The target was a KTSC domain-containing protein from Hyphomicrobiales.

Target sequence: MASKAIAVLVALFANATWTDADTVDVVDRGPVNLARFTCTDITRSSLLSRVCYDPTRHDAIIAVQSTYRQYCGVPQTTLDALLNAPSMGQFYNTQMRAEAGNRYACPTASLPNVKS

Starting nanobody, numbered sequentially along the chain: QVQLQESGGGLVQPGGSLRLSCIASGRTDSINVYGWFRQVPGKERTFVSGIYWEVGVTYYVNSVKGRFTISRDRAKNTVYLQMNSLKPEDTAVYYCAAGGSMYDFDYWGQGTQVTVSS

The predicted pose of the binder on its target:
Amino acid sequence: MASKAIAVLVALFANATWTDADTVDVVDRGPVNLARFTCTDITRSSLLSRVCYDPTRHDAIIAVQSTYRQYCGVPQTTLDALLNAPSMGQFYNTQMRAEAGNRYACPTASLPNVKS
Amino acid sequence: QVQLQESGGGLVQPGGSLRLSCIASGRTDSINVYGWFRQVPGKERTFVSGIYWEVGVTYYVNSVKGRFTISRDRAKNTVYLQMNSLKPEDTAVYYCAAGGSMYDFDYWGQGTQVTVSS
Repeated sequence: MASKAIAVLVALFANATWTDADTVDVVDRGPVNLARFTCTDITRSSLLSRVCYDPTRHDAIIAVQSTYRQYCGVPQTTLDALLNAPSMGQFYNTQMRAEAGNRYACPTASLPNVKS
Repeated sequence: QVQLQESGGGLVQPGGSLRLSCIASGRTDSINVYGWFRQVPGKERTFVSGIYWEVGVTYYVNSVKGRFTISRDRAKNTVYLQMNSLKPEDTAVYYCAAGGSMYDFDYWGQGTQVTVSS
């Protein structure tokens, strides 16, 4: 009787965390609600822990070492290649992260001046 | 390697419309983004709108949202900026730009003047 009551309390607390809107703090954006994204939890990479993608907007949010970063203009084929890569971390480091050409950087409302 | 040629600027009354065109030529295979910038004399160039070439996703600064529309025609290697409900504050030289990312525009057109005046 007591062990079943303890399991119910643990399940209720775990269930409360599962029923909240999944809002994460995204670098340079602030809080973003992940409800419109399809998210995949990653267990086979030491670098990436979660990949979220909105195929309608081509918008990705990726947890990199527990820090959420947003990427824009990401084709579905690039997202699929990431998820199927032999090393997801190596794919991310060479194809997506800012130091790899900043290809999927999202524009802000005030982009910095470019060279004249 | 990449040449950009703007056209479509001109003089228009407030509330009017203009459509800018930008034809890209040369080695465009490394281009991922196109954008429109504008510059008022004595000030820095500022971002107006951008488009990811492959997927067609678009972005706008707040001051032009709902009035300006960026689009592309992949068959013609052309980017457009439809400017509606023009205001005197939109008066500037408009530049087409191209690059590898929204923060890395390496190629620029010569600009086209847009003047909104009564």

All structures and outcomes below were computed predictions, and none was tested at the bench.

The first mutant had glutamate in place of Asp106, in the nanobody's CDR3. It ranked level with the starting design. The aspartate had formed a salt bridge with the target's Lys115, whereas the longer glutamate kept the charge but made no lasting contact. Losing the bridge at no apparent cost suggested that it contributed little. The starting sequence remained the working design.

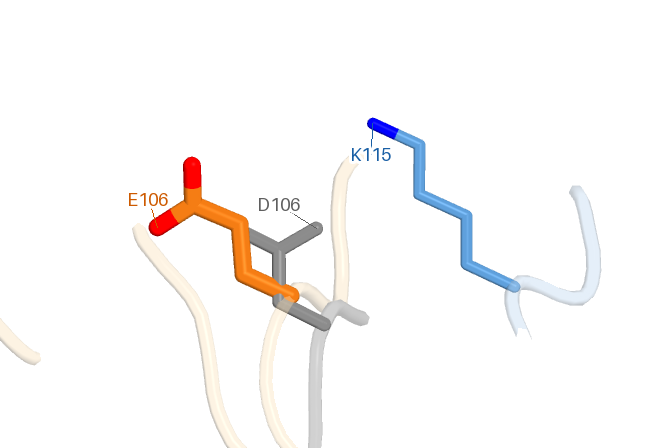
Glutamate in place of Asp106 near the target's Lys115, with the old side chain in gray, the new one in orange and target residues in blue. Dashes in these pictures mark polar contacts in a single prediction; the discussion ignores those that don't recur across predictions.

A double mutant carried aspartate in place of Asn32, in CDR1, and phenylalanine in place of Tyr103, in CDR3. It underperformed badly in silico. Asn32 had rested against the target's Arg103 and hydrogen-bonded to its backbone. The binder's Tyr103 had lain against target residues Ala105, Cys106, Leu111 and Pro112, with a hydrogen bond to the Cys106 backbone. The mutant could not be placed reliably on the target. Each mutation removed a side-chain hydrogen-bond donor, so either could have been responsible, and both were dropped.

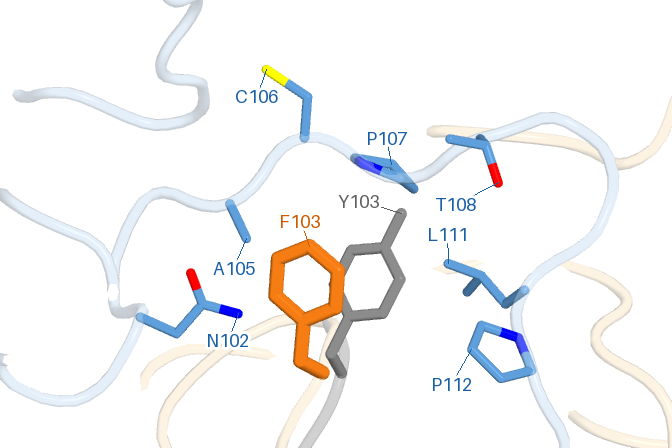
Phenylalanine in place of Tyr103, overlaid on the earlier pose, with target residues including Ala105, Cys106, Leu111 and Pro112.

With aspartate in place of Ser101, in CDR3, the next mutant came out far behind in the prediction. The serine had nestled against the target's Asn102 and Arg103, and without it no dependable binding pose emerged. An acid beside an arginine might look attractive, but this spot may have had too little room for a larger, charged group. Serine stayed.

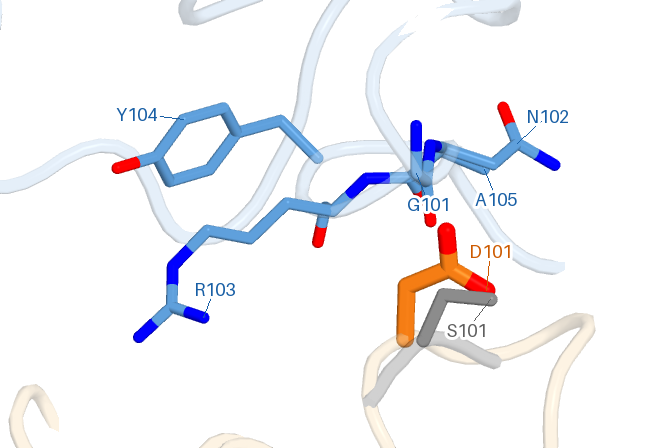
Aspartate in place of Ser101, superimposed on the earlier pose beside target residues Gly101 to Ala105.

Tryptophan in place of Tyr52, in CDR2, ranked higher than the working design. The tyrosine had covered the target's Cys72, Gly73 and Pro107 and hydrogen-bonded to the backbone of Ala105. Tryptophan covered the same patch without that bond. Nearby, the binder's Tyr59 lost touch with Cys72 and gained a hydrogen bond to the target's Thr108 backbone. Glycine and proline offer good surfaces for a flat ring, and this packing seemed to matter more than the tyrosine hydroxyl. The mutant became the working design.

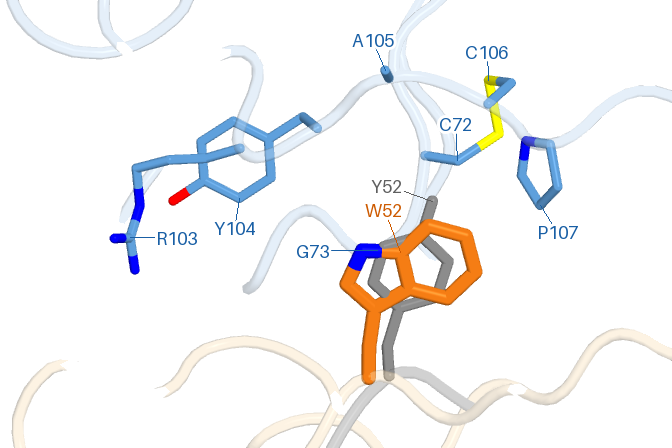
Tryptophan in place of Tyr52, with target residues including Cys72, Gly73, Ala105 and Pro107.

Glutamate in place of Tyr59, in CDR2, was combined with arginine in place of Gly100, in CDR3. The pair ranked much lower. Tyr59 had leaned on the target's Pro107 and Leu111 and hydrogen-bonded to the backbone at Thr108 and Ala109, while Gly100 had only grazed the target's Arg103. The mutant's placement was uncertain. Trading a ring for a charge on a nonpolar surface was a plausible cause, though the arginine's effect could not be separated. Neither mutation was kept.

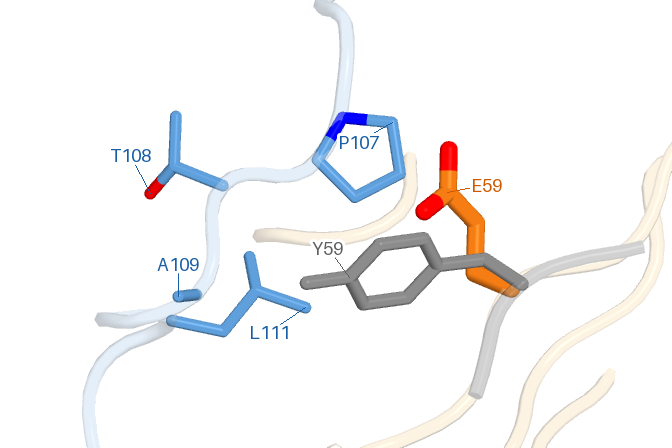
Glutamate in place of Tyr59, laid over the earlier pose, with the target's Pro107, Thr108, Ala109 and Leu111.

Leucine in place of Trp52 fell far behind the working design in the prediction. The tryptophan's packing against target residues Cys72, Gly73 and Pro107 gave way to a complex with no trustworthy arrangement. Leucine is hydrophobic but branched and smaller, which suggested that the patch needed an aromatic face. Tryptophan was retained.

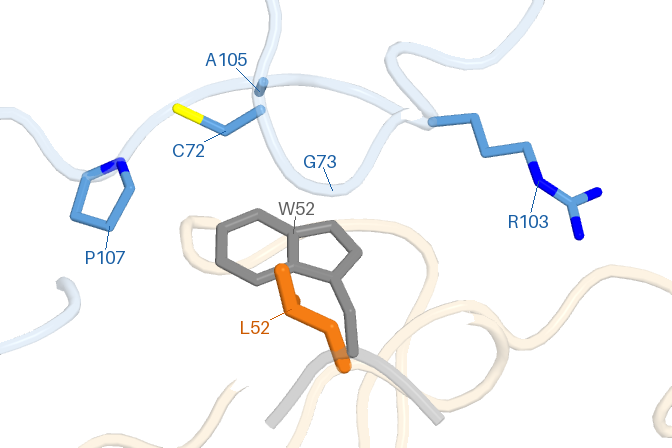
Leucine in place of Trp52, with target residues including Cys72, Gly73 and Pro107.

The next mutant paired glutamate in place of Val57, in CDR2, with histidine in place of Tyr103. It underperformed by a wide margin in silico. Val57 had touched the target's His58. In this working design, Tyr103 had spanned the target's Ala105, Pro107, Leu111 and Pro112 and hydrogen-bonded to the backbone at Cys106 and Thr108. No reliable pose was found for the mutant. The shorter histidine might have failed to reach those partners, but the glutamate could also have contributed, and both were discarded.

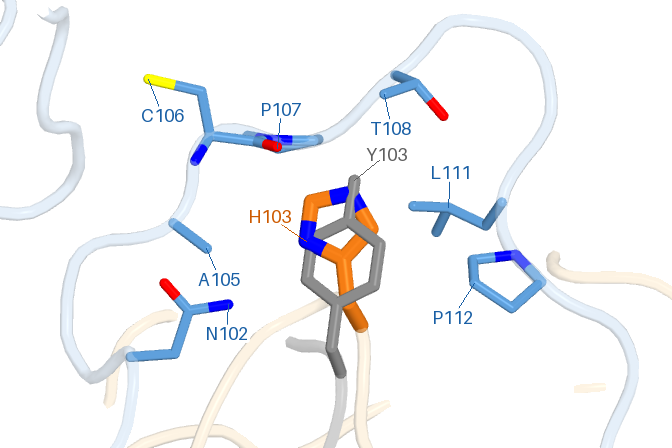
Histidine in place of Tyr103, with target residues including Ala105 to Thr108, Leu111 and Pro112.

Tyrosine in place of Trp52, together with alanine in place of Val55 in the same loop, ranked lower. The restored tyrosine regained its hydrogen bond to the target's Ala105 backbone, while Tyr59 lost its bond to the Thr108 backbone. Valine had reached the target's His58, Gly73 and Pro75, but alanine fell short of Pro75. New hydrogen bonds from the binder's Gln39 and Tyr103, to the target's Ser116 and Thr108 respectively, did not make up the difference. Because this mutant undid an earlier gain, the cost of the alanine itself was unclear. The working design was unchanged.

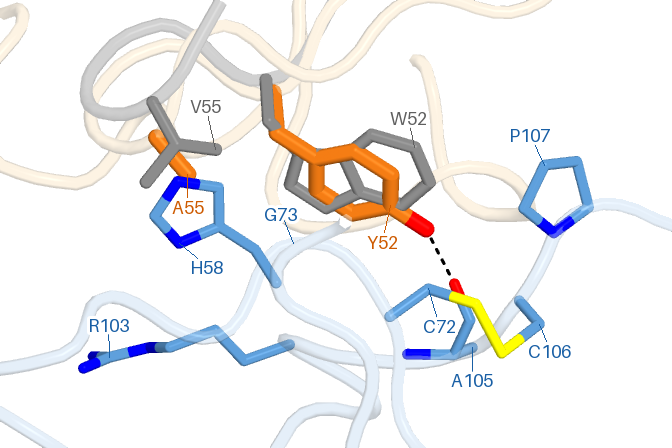
Tyrosine in place of Trp52 and alanine in place of Val55, with target residues including His58, Cys72, Gly73 and Pro107.

A mutant with only glutamine in place of Gly100 came out a long way behind in the prediction. The glycine had merely brushed the target's Arg103, yet the mutant had no convincing pose. The contacts did not explain this, although glycine may have allowed a useful shape in CDR3. It was kept.

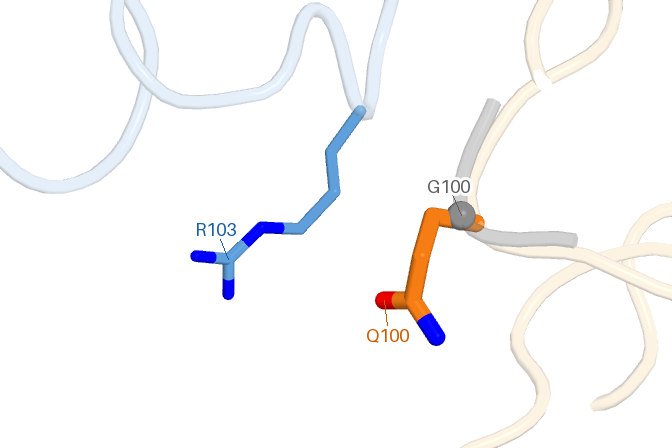
Glutamine in place of Gly100, near the target's Arg103.

Tyrosine in place of Asn32 underperformed the working design in silico. Asparagine had hydrogen-bonded to both the backbone and the side chain of the target's Arg103. The tyrosine still lay against that arginine but formed neither bond, so ring contact appeared to be a poor substitute for a compact amide. The mutation was not adopted.

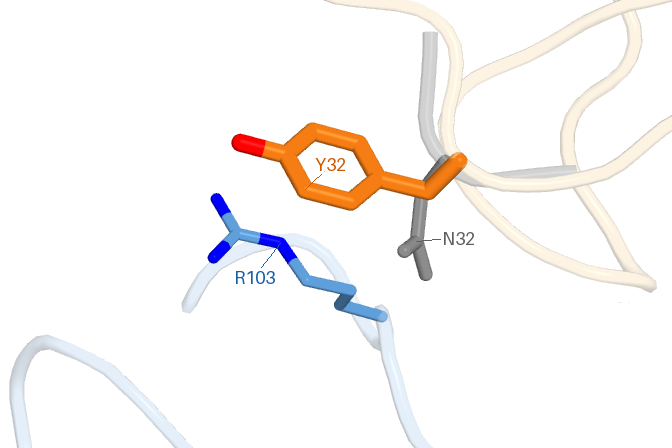
Tyrosine in place of Asn32, beside the target's Arg103.

Placing tyrosine in place of Ser101 gave a mutant that ranked far lower. The serine's fit against the target's Asn102 and Arg103 was replaced by an ill-defined complex. A charged residue and an aromatic one had now both done poorly here, consistent with a site suited to a small side chain. Ser101 remained.

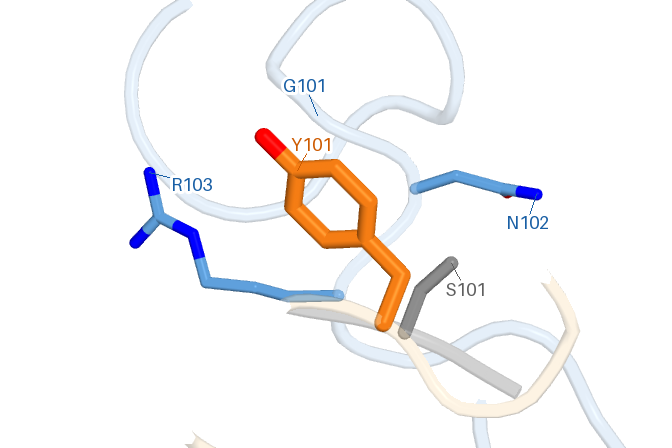
Tyrosine in place of Ser101, with the target's Gly101, Asn102 and Arg103.

Two CDR3 mutations, isoleucine in place of Met102 and tyrosine in place of Phe105, came out ahead in the prediction. Methionine had only skimmed the target's Ala105, Pro107 and Leu111, whereas isoleucine settled against Ala105, Cys106 and Pro107. The binder's Tyr103 meanwhile lost its contact with Pro107. Binder position 105 made no persistent target contact with either ring. Closer packing by the stiffer, branched isoleucine was a reasonable explanation, but an indirect effect of the new tyrosine could not be excluded. Both entered the working design.

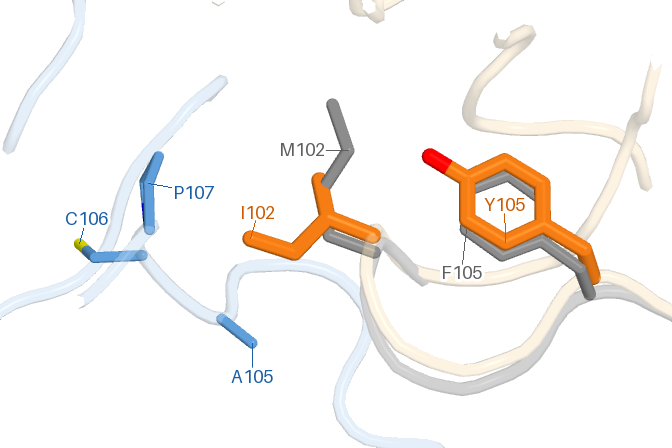
Isoleucine in place of Met102 and tyrosine in place of Phe105, with the target's Ala105, Cys106 and Pro107.

Phenylalanine in place of Trp52, along with aspartate in place of Val57, outperformed the working design in silico. The smaller ring preserved the packing on the target's Cys72, Gly73 and Pro107. Aspartate kept valine's contact with the target's His58 and added a hydrogen bond to it, while the binder's Tyr103 lost its bond to the Thr108 backbone. A carboxylate is a natural partner for histidine and may have helped, though neither mutation was tried alone. Both were carried forward.

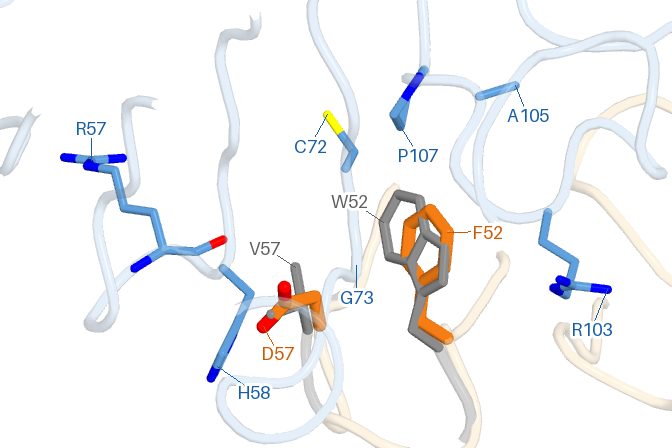
Phenylalanine in place of Trp52 and aspartate in place of Val57, with target residues including His58, Cys72, Gly73 and Pro107.

With tryptophan in place of Asn32, the following mutant ranked much lower. Asparagine had still been hydrogen-bonded to the backbone of the target's Arg103, and the mutant had no well-supported pose. As with tyrosine, a bulky ring seemed unable to stand in for the amide. Asn32 stayed.

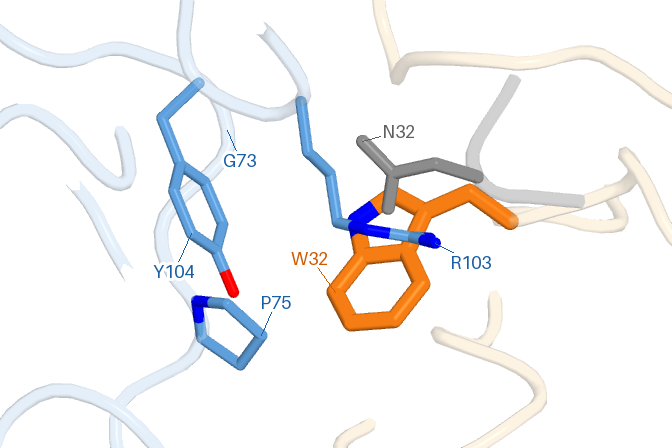
Tryptophan in place of Asn32, with the target's Gly73, Pro75, Arg103 and Tyr104.

Tryptophan in place of Asn32 was also tried with proline in place of Asp106, and this mutant underperformed heavily in silico. The nanobody adopted a different pose, in which tryptophan lay against the target's Pro75, Arg103 and Tyr104 without the asparagine's backbone hydrogen bond. Asp106 no longer had a stable target contact in the working design, and proline made none either. Since tryptophan had done poorly alone, the proline's effect was unknown. Both were set aside.

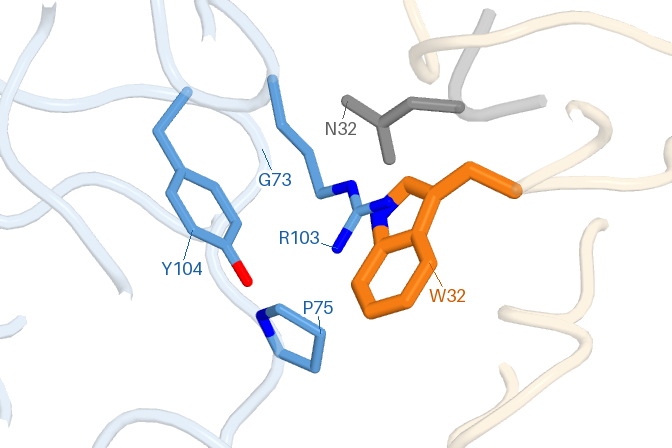
Tryptophan in place of Asn32 in the double mutant, with the target's Gly73, Pro75, Arg103 and Tyr104.

Arginine in place of Gly100, combined with valine in place of Ile102, ranked about even with the working design. Glycine had lightly touched target residues Gly101 to Arg103, and arginine rested on Gly101. Valine held on to the target's Ala105 and Pro107 but lost Cys106. Small effects might have cancelled. Position 100 could evidently accept a large residue in this setting, so bulk alone did not explain the glutamine result, and suspicion for the earlier arginine double mutant shifted toward Glu59. The working design was retained.

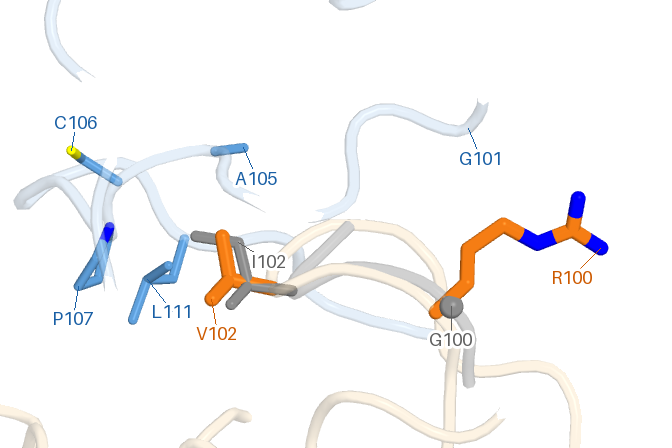
Arginine in place of Gly100 and valine in place of Ile102, with target residues including Gly101, Ala105, Cys106 and Pro107.

The best design overall differed from the start by Phe52, Asp57, Ile102 and Tyr105. It ranked far higher than the starting nanobody, and its interface was predicted with confidence.

Final sequence: QVQLQESGGGLVQPGGSLRLSCIASGRTDSINVYGWFRQVPGKERTFVSGIFWEVGDTYYVNSVKGRFTISRDRAKNTVYLQMNSLKPEDTAVYYCAAGGSIYDYDYWGQGTQVTVSS

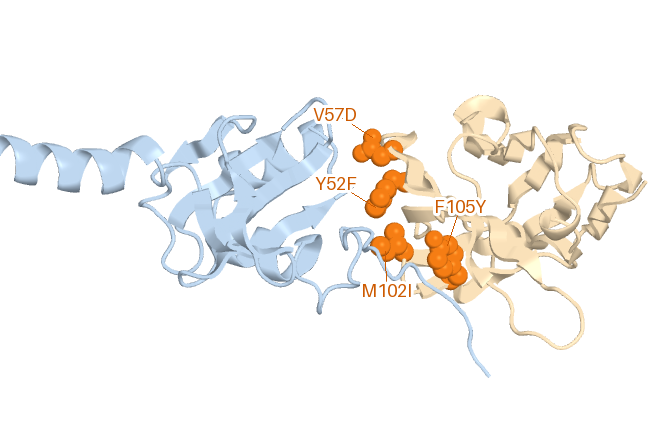
The whole final complex, with the target in pale blue, the binder in pale orange and side chains that differ from the start as orange spheres.

Taken together, the predictions favored nonpolar packing around the target's Pro107, bordered by well-placed hydrogen bonds. Binder position 52 needed an aromatic ring over the target's Cys72, Gly73 and Pro107, with phenylalanine or tryptophan in the higher-ranking designs. A branched hydrophobic residue at 102 suited the target's Ala105 to Pro107 stretch. The binder's Tyr59 lay on Pro107, and its Tyr103 combined packing with hydrogen bonds to the target's Cys106 and Thr108. Both tyrosines looked worth keeping, although each was replaced only in double mutants. Around this core, the favored binder residues were Asn32 against the target's Arg103 backbone, a small serine at 101, and Val55 and Asp57 beside the target's His58. The salt bridge to the target's Lys115 appeared dispensable. The predictions argued against leucine at binder position 52, large rings at 32, aspartate or tyrosine at 101, and glutamine at 100.